An aspartate closes the chain of Immunity protein 51 from Methylobacteriaceae, placing negative charge at the tip of a loop, just beyond a valine and a leucine. This tail is part of the site addressed here by an antibody Fv. Every structure and every effect on binding described below comes from computation rather than measurement.

The target sequence is: MAAGPSTDRETYAPFILGRSLLLVDPGLTAKAGIFRRRTGWIGNGYDWQSVATTVLTMRHPDMSGRIAFDSSADMFVARGDPADLIILAGAMRTAYHDDGLLTDVLSRAVLD

The starting antibody is: VH: DVQLQESGPSLVKPSQTLSLTCSVTGDSITSDVWSWIRKFPGNRLEYMGYVNSAGKANYNPSLKSRISITRDTSKNQYYLDLNSVTTEDTATYYCANRRFEYWGQGTLVTVSA VL: DIVLTQSPATLSVTPGNSVSLSCRASQSVKDILHWYQQKSHESPRLLIKYATELESGIPSRFRGRGRGTRFRLSINSVETEDFGMYFCQQIYNRPYTFGGGTKLEIK

Backbone model:
């Protein structure tokens, strides 16, 4: 069955927040260009996981041990307590929609 | 200006540990991800693993518990240890950076009794 | 693991003629495929990144095409310095894998 309607303020577009925090195509691939400006980055789900790890270190270090990842090449996946995922979703949405911030996050991120 | 140079023994006996060093000049080892790749006789290439800029290693599952990649930031070097070698581990071993734009010359290691 | 199958295994060509090398992936790697040249007694050299992008300093006679599972490397008007091994590599999914290579040799 389809989920009930959501408002723009309750979605973390293009991230999907449910039991997990997800990023899939087309949102995942739409930012590949920013990643590929840095050699080795391709903008896949693993690379978005590195963005999330860096965001946690920069802005929410108290949460870094409580978030688990289950990403693949085609999907970013973060798992954790609902309250923690809401905070992460907001931070990830902010980085997604601010090319300067995303570029800065990538300059600090570890390619894994 | 980045240069990588492999060093270590060219001959290792079966069941021993193969140990190689990659010396990096022209960049700090903490600024990149550093890989080991090997090329078998017959030209097959295998990506072995890496140590990331934070010092954490990640390995090809095919090598599982036999492989260790570590680094020494004070010497600007990183290392390959491959345990319990057999003649199937005879290969040319390369170190390379994250982009694979810089490679060492390669060092042939023969595993033979 | 994603298997990359290169063909032909060996390709003999007279300098001045053009060639095309094939790389086929066992599953889609989108455009996340690179091409390398390796001459005798040298390390691999990156030629093409992301299936089609020529690496800085590589002659324009090299051209990459393809996406998904089927990729080709073309060399227009082969020069004597082009002989050697050619490898494709995917960095789409871990572990990263290489093709078995194509040897380009003088006829």

Residues are numbered sequentially along each chain. Antibody residues are marked heavy or light, and all others belong to the target. At the outset, the heavy chain meets Thr39 and the tail of Val110, Leu111 and Asp112. The light chain also reaches Asp112, lies against Ile42, Asn44, Tyr46 and Ala73, and forms salt bridges with Asp25, Arg36 and Asp74.

The first round changes heavy arginine 98 to methionine, and the predicted interface is far less stable. In CDR-H3, the arginine rests against Leu111. Methionine offers similar flexibility without the charge or hydrogen-bond donors, and the antibody can no longer be placed reliably on the target. The starting design remains the running best.

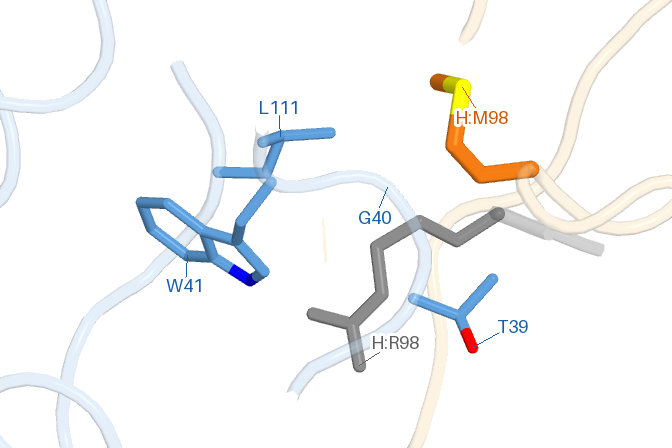
Heavy arginine 98 to methionine beside Thr39, Gly40, Trp41 and Leu111, with the old side chain gray, the new one orange and target residues blue. The close-ups each come from a single predicted structure, whose polar contacts are dashed; only those that persist from model to model count as bonds in the text.

For light tyrosine 92 to threonine, the computed outcome is a large loss against the running best. This CDR-L3 tyrosine lies against Ala73 and Asp74, hydrogen bonds to Asp74, and bonds through its backbone to Asn44. Threonine keeps a hydroxyl but probably lacks the reach to cover that surface. Its binding geometry is uncertain, and tyrosine stays.

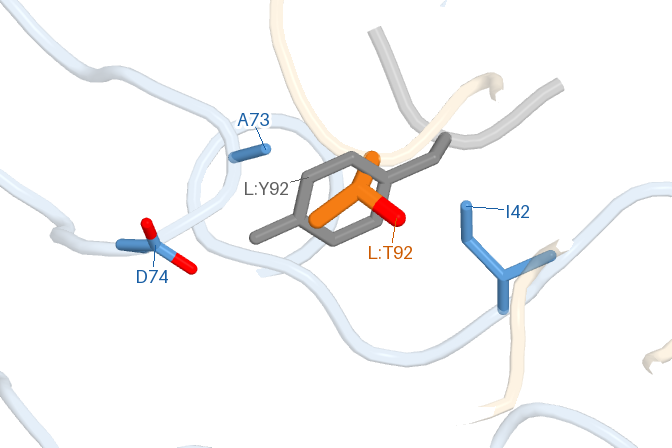
Light tyrosine 92 to threonine, with target Ile42, Ala73 and Asp74.

Changing heavy arginine 99 to glutamine is expected to make the antibody a better binder than the running best. Both side chains lean on Thr39 from CDR-H3, so the contacts do not explain the difference. Removing a positive charge near the target's arginine-rich helix may help. Glutamine is carried forward.

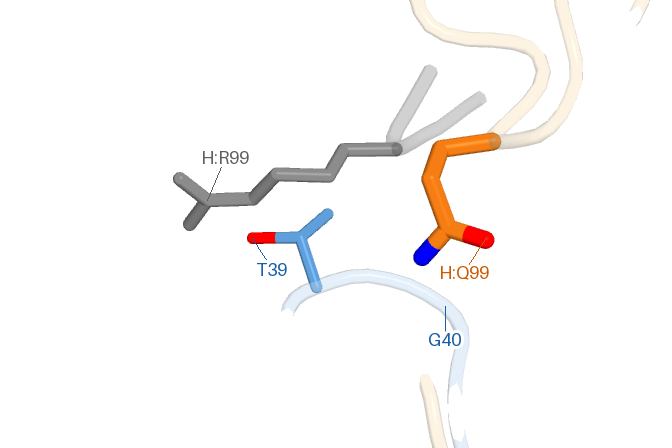
Heavy arginine 99 to glutamine, with target Thr39 and Gly40.

Light tyrosine 50 to leucine is predicted to be detrimental to binding. The CDR-L2 ring packs against Ile42, whereas leucine only grazes Arg36. Heavy Asn52 also leaves Val110, and light Asn93 loses a hydrogen bond to the Ala73 backbone. Hydrophobicity alone seems a poor substitute for the ring's length and flat face, and tyrosine is retained.

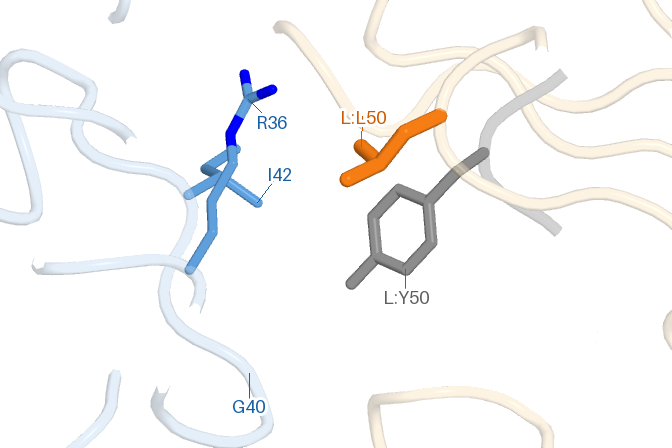
Light tyrosine 50 to leucine, with target Arg36, Gly40 and Ile42.

The calculation places light asparagine 93 to aspartate above the running best. Both CDR-L3 residues hydrogen bond to Tyr46 and touch Ala73, though aspartate gives up the bond to the Ala73 backbone. A carboxylate may accept the tyrosine's hydrogen bond more strongly, but the contacts alone show no advantage. Aspartate joins the running best.

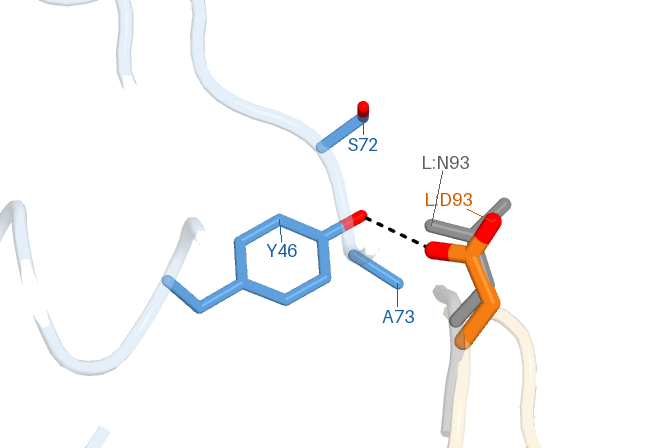
Light asparagine 93 to aspartate, with target Tyr46, Ser72 and Ala73.

After light tyrosine 92 to tryptophan, the modelled interface is more stable. Tryptophan preserves the hydrogen bonds to Asn44 and Asp74 and the packing on Ala73 and Asp74, while adding packing on Asn44. The broader ring plausibly outweighs two apparent costs: heavy Asn52 slips off Val110, and light Asp93 now lies near the like charge of Asp74. Tryptophan is kept.

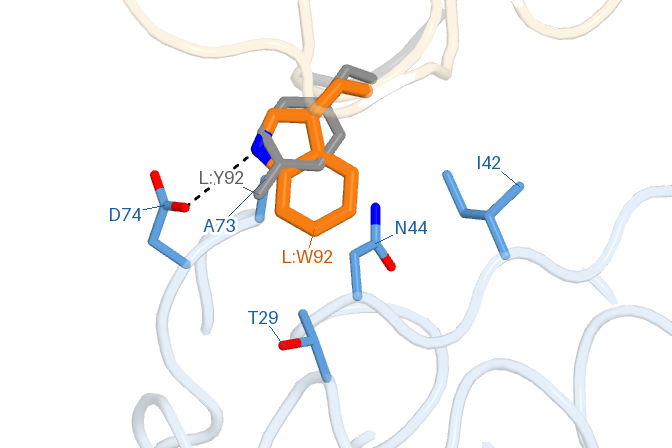
Light tyrosine 92 to tryptophan, with target Thr29, Ile42, Asn44, Ala73 and Asp74.

With light arginine 94 to glutamate, the predicted result is a large loss. This CDR-L3 arginine lies against Tyr46 and holds Asp112 by both a salt bridge and a hydrogen bond to its backbone. Glutamate, probably repelled by the acidic tail, finds no lasting contact. Heavy Tyr50 also loses its bond to Asp112, and although heavy Arg98 picks up that residue's backbone, the change is dropped.

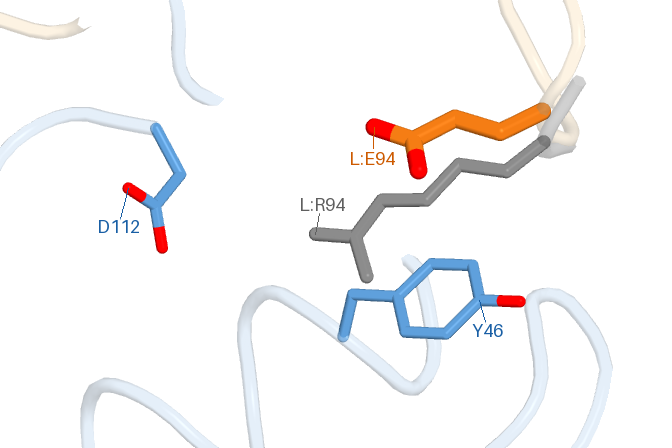
Light arginine 94 to glutamate, with target Tyr46 and Asp112.

Heavy glutamine 99 to tyrosine presumably leaves the antibody inferior to the running best in predicted binding. Tyrosine keeps the Thr39 contact and adds both packing on Gly40 and a hydrogen bond to its backbone. These additions do not account for the decline, and they show that a more extensive contact need not be a more favorable one. Glutamine stays.

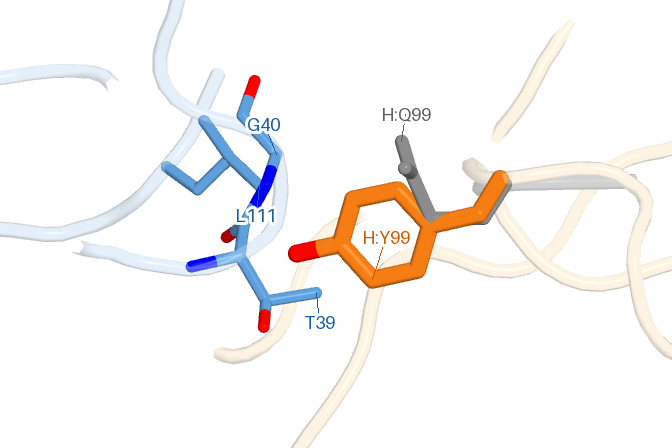
Heavy glutamine 99 to tyrosine, with target Thr39, Gly40 and Leu111.

For computed binding, light arginine 94 to tyrosine is detrimental. The ring still packs on Tyr46, but the arginine's salt bridge and hydrogen bond to Asp112 disappear, as does the bond from heavy Tyr50. Heavy Val33 and Arg98 gain contacts with Asp112, apparently too little to replace the charge pair. Arginine is retained.

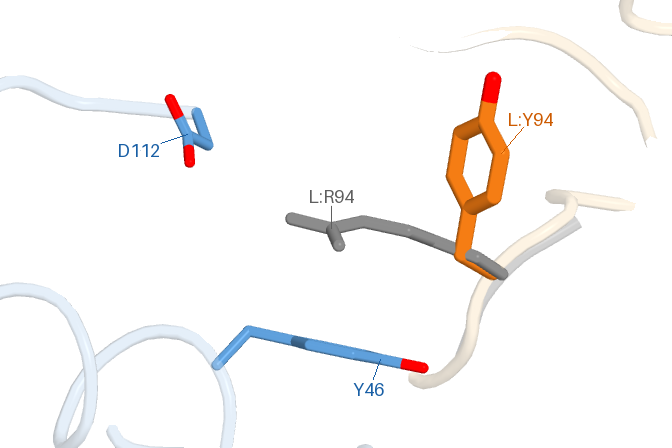
Light arginine 94 to tyrosine, with target Tyr46 and Asp112.

Light aspartate 93 to leucine falls far below the running best in the prediction. Leucine still touches Ala73 and removes the like-charge pairing with Asp74. It cannot hydrogen bond to Tyr46, though the backbone of light Arg94 now does so. These shifts hardly explain so large a drop, and aspartate stays.

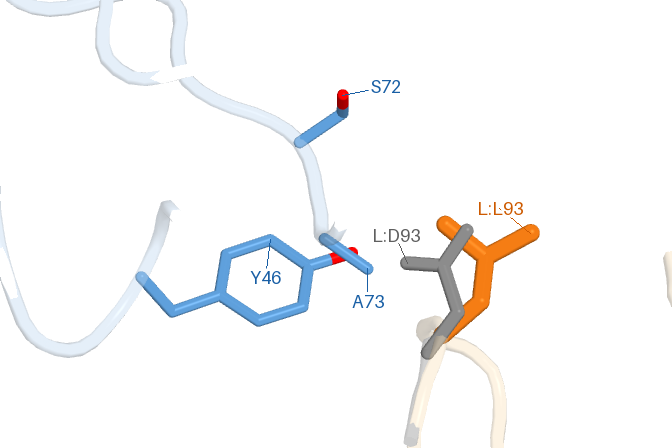
Light aspartate 93 to leucine, with target Tyr46, Ser72 and Ala73.

Following light arginine 94 to leucine, the interface is predicted to be less stable. Like tyrosine, leucine keeps the packing on Tyr46 but loses the hold on Asp112. Heavy Tyr50 again lets go of that residue while heavy Arg98 bonds to its backbone. The change is set aside. Across the substitutions here, removing the positive charge appears costly, and reversing it more so.

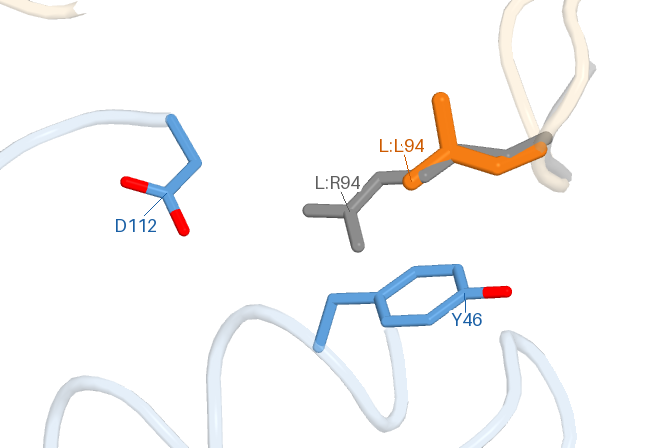
Light arginine 94 to leucine, with target Tyr46 and Asp112.

Relative to the running best, heavy asparagine 52 to histidine brings a large computed loss. The CDR-H2 asparagine hydrogen bonds to Asp112. Histidine instead lies along Val110, Leu111 and Asp112 and bonds to the backbone of the latter two, while heavy Ala54 loses touch with Val110. The ring may disturb the seating of the tail, though the contacts leave the cause unclear. Asparagine remains.

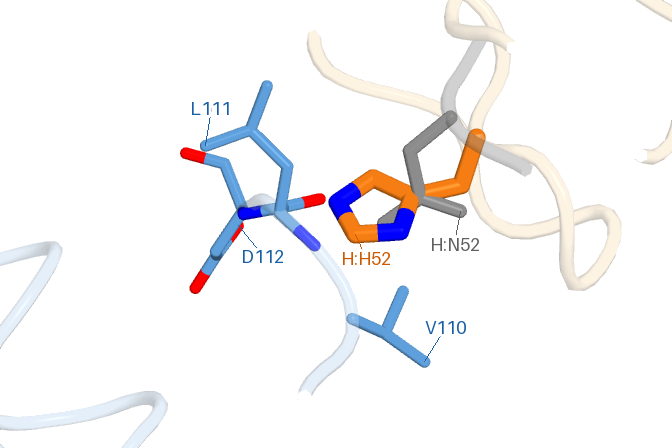
Heavy asparagine 52 to histidine, with target Val110, Leu111 and Asp112.

Heavy arginine 98 to isoleucine yields an antibody expected to bind less well than the running best. By this stage, the arginine both rests on Leu111 and hydrogen bonds to the Gly40 backbone. Isoleucine merely packs on Thr39 and Gly40, and Asp112 loses its links to heavy Tyr50 and light Arg94. Together with the methionine result, this suggests a need for arginine's polar tip, so it is kept.

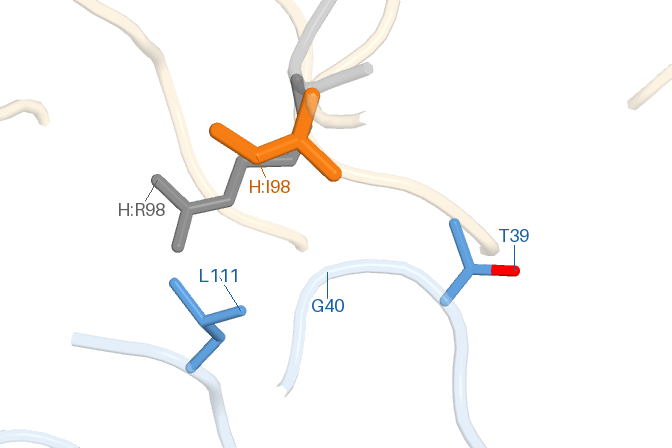
Heavy arginine 98 to isoleucine, with target Thr39, Gly40 and Leu111.

Light aspartate 93 to methionine is about neutral for predicted binding. Its contacts mirror those of leucine: Ala73 packing persists, the charge near Asp74 is gone, and the bond to Tyr46 passes to the light Arg94 backbone. A side-chain bond to Tyr46 therefore seems dispensable, and leucine's difficulty may lie in its branched shape. Aspartate stays in the running best.

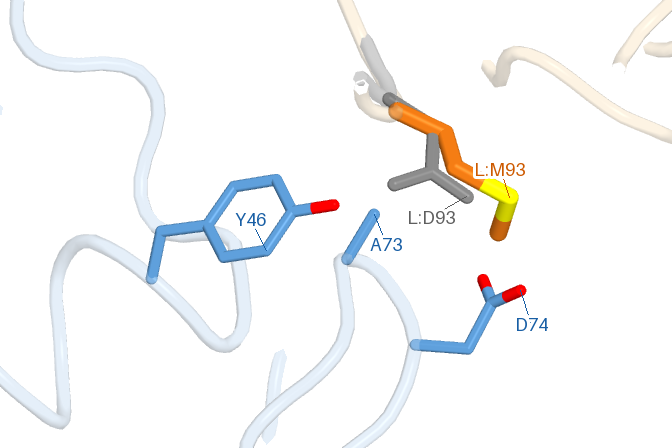
Light aspartate 93 to methionine, with target Tyr46, Ala73 and Asp74.

Modelling puts light tryptophan 92 to leucine far below the running best. Leucine only brushes Ile42, Asn44 and Ala73, losing the hydrogen bonds to Asn44 and Asp74, and neighboring light Asp93 loses its bond to Tyr46. As with threonine, a smaller, nonaromatic side chain seems unable to anchor this loop. Tryptophan remains.

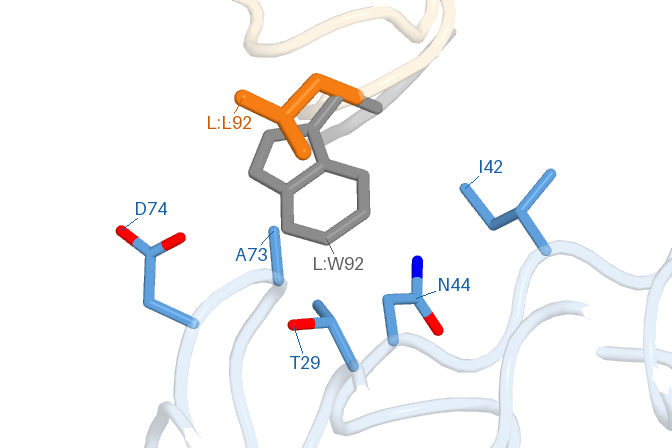
Light tryptophan 92 to leucine, with target Thr29, Ile42, Asn44, Ala73 and Asp74.

The best design overall combines heavy arginine 99 to glutamine, light asparagine 93 to aspartate and light tyrosine 92 to tryptophan. Its interface is modelled with confidence, and its predicted binding is far better than that of the start.

Its sequence is: VH: DVQLQESGPSLVKPSQTLSLTCSVTGDSITSDVWSWIRKFPGNRLEYMGYVNSAGKANYNPSLKSRISITRDTSKNQYYLDLNSVTTEDTATYYCANRQFEYWGQGTLVTVSA VL: DIVLTQSPATLSVTPGNSVSLSCRASQSVKDILHWYQQKSHESPRLLIKYATELESGIPSRFRGRGRGTRFRLSINSVETEDFGMYFCQQIWDRPYTFGGGTKLEIK

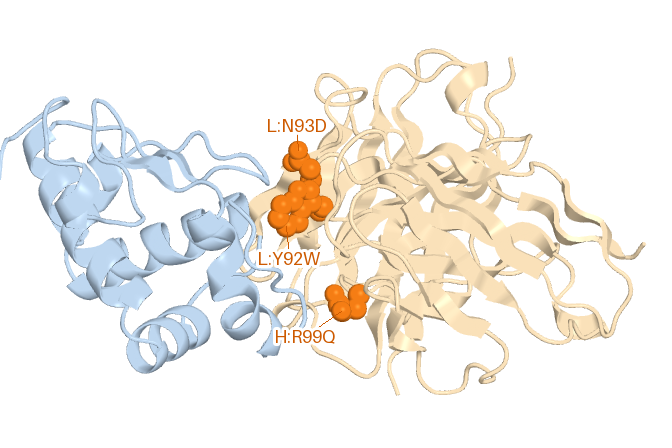
The final complex, with the target pale blue, the antibody pale orange and the changed side chains as orange spheres.

For this target, the predictions favor a large aromatic hydrogen-bond donor at light 92, preferably tryptophan, spanning Asn44, Ala73 and Asp74. They favor arginine at light 94 to pair with Asp112, supported by heavy Tyr50 and a compact heavy Asn52, and arginine at heavy 98 to bridge Gly40 and Leu111. Tyrosine suits light 50 against Ile42, glutamine suits heavy 99 beside Thr39, and light 93 accepts aspartate or methionine. The salt bridges from light Lys30 to Asp25 and light Asp31 to Arg36 are present in the best design but go untested. The predictions argue against smaller side chains at light 92, neutral or acidic ones at light 94, nonpolar ones at heavy 98, and leucine at light 50 or 93. They also disfavor histidine at heavy 52 and tyrosine at heavy 99, however much extra surface those rings touch.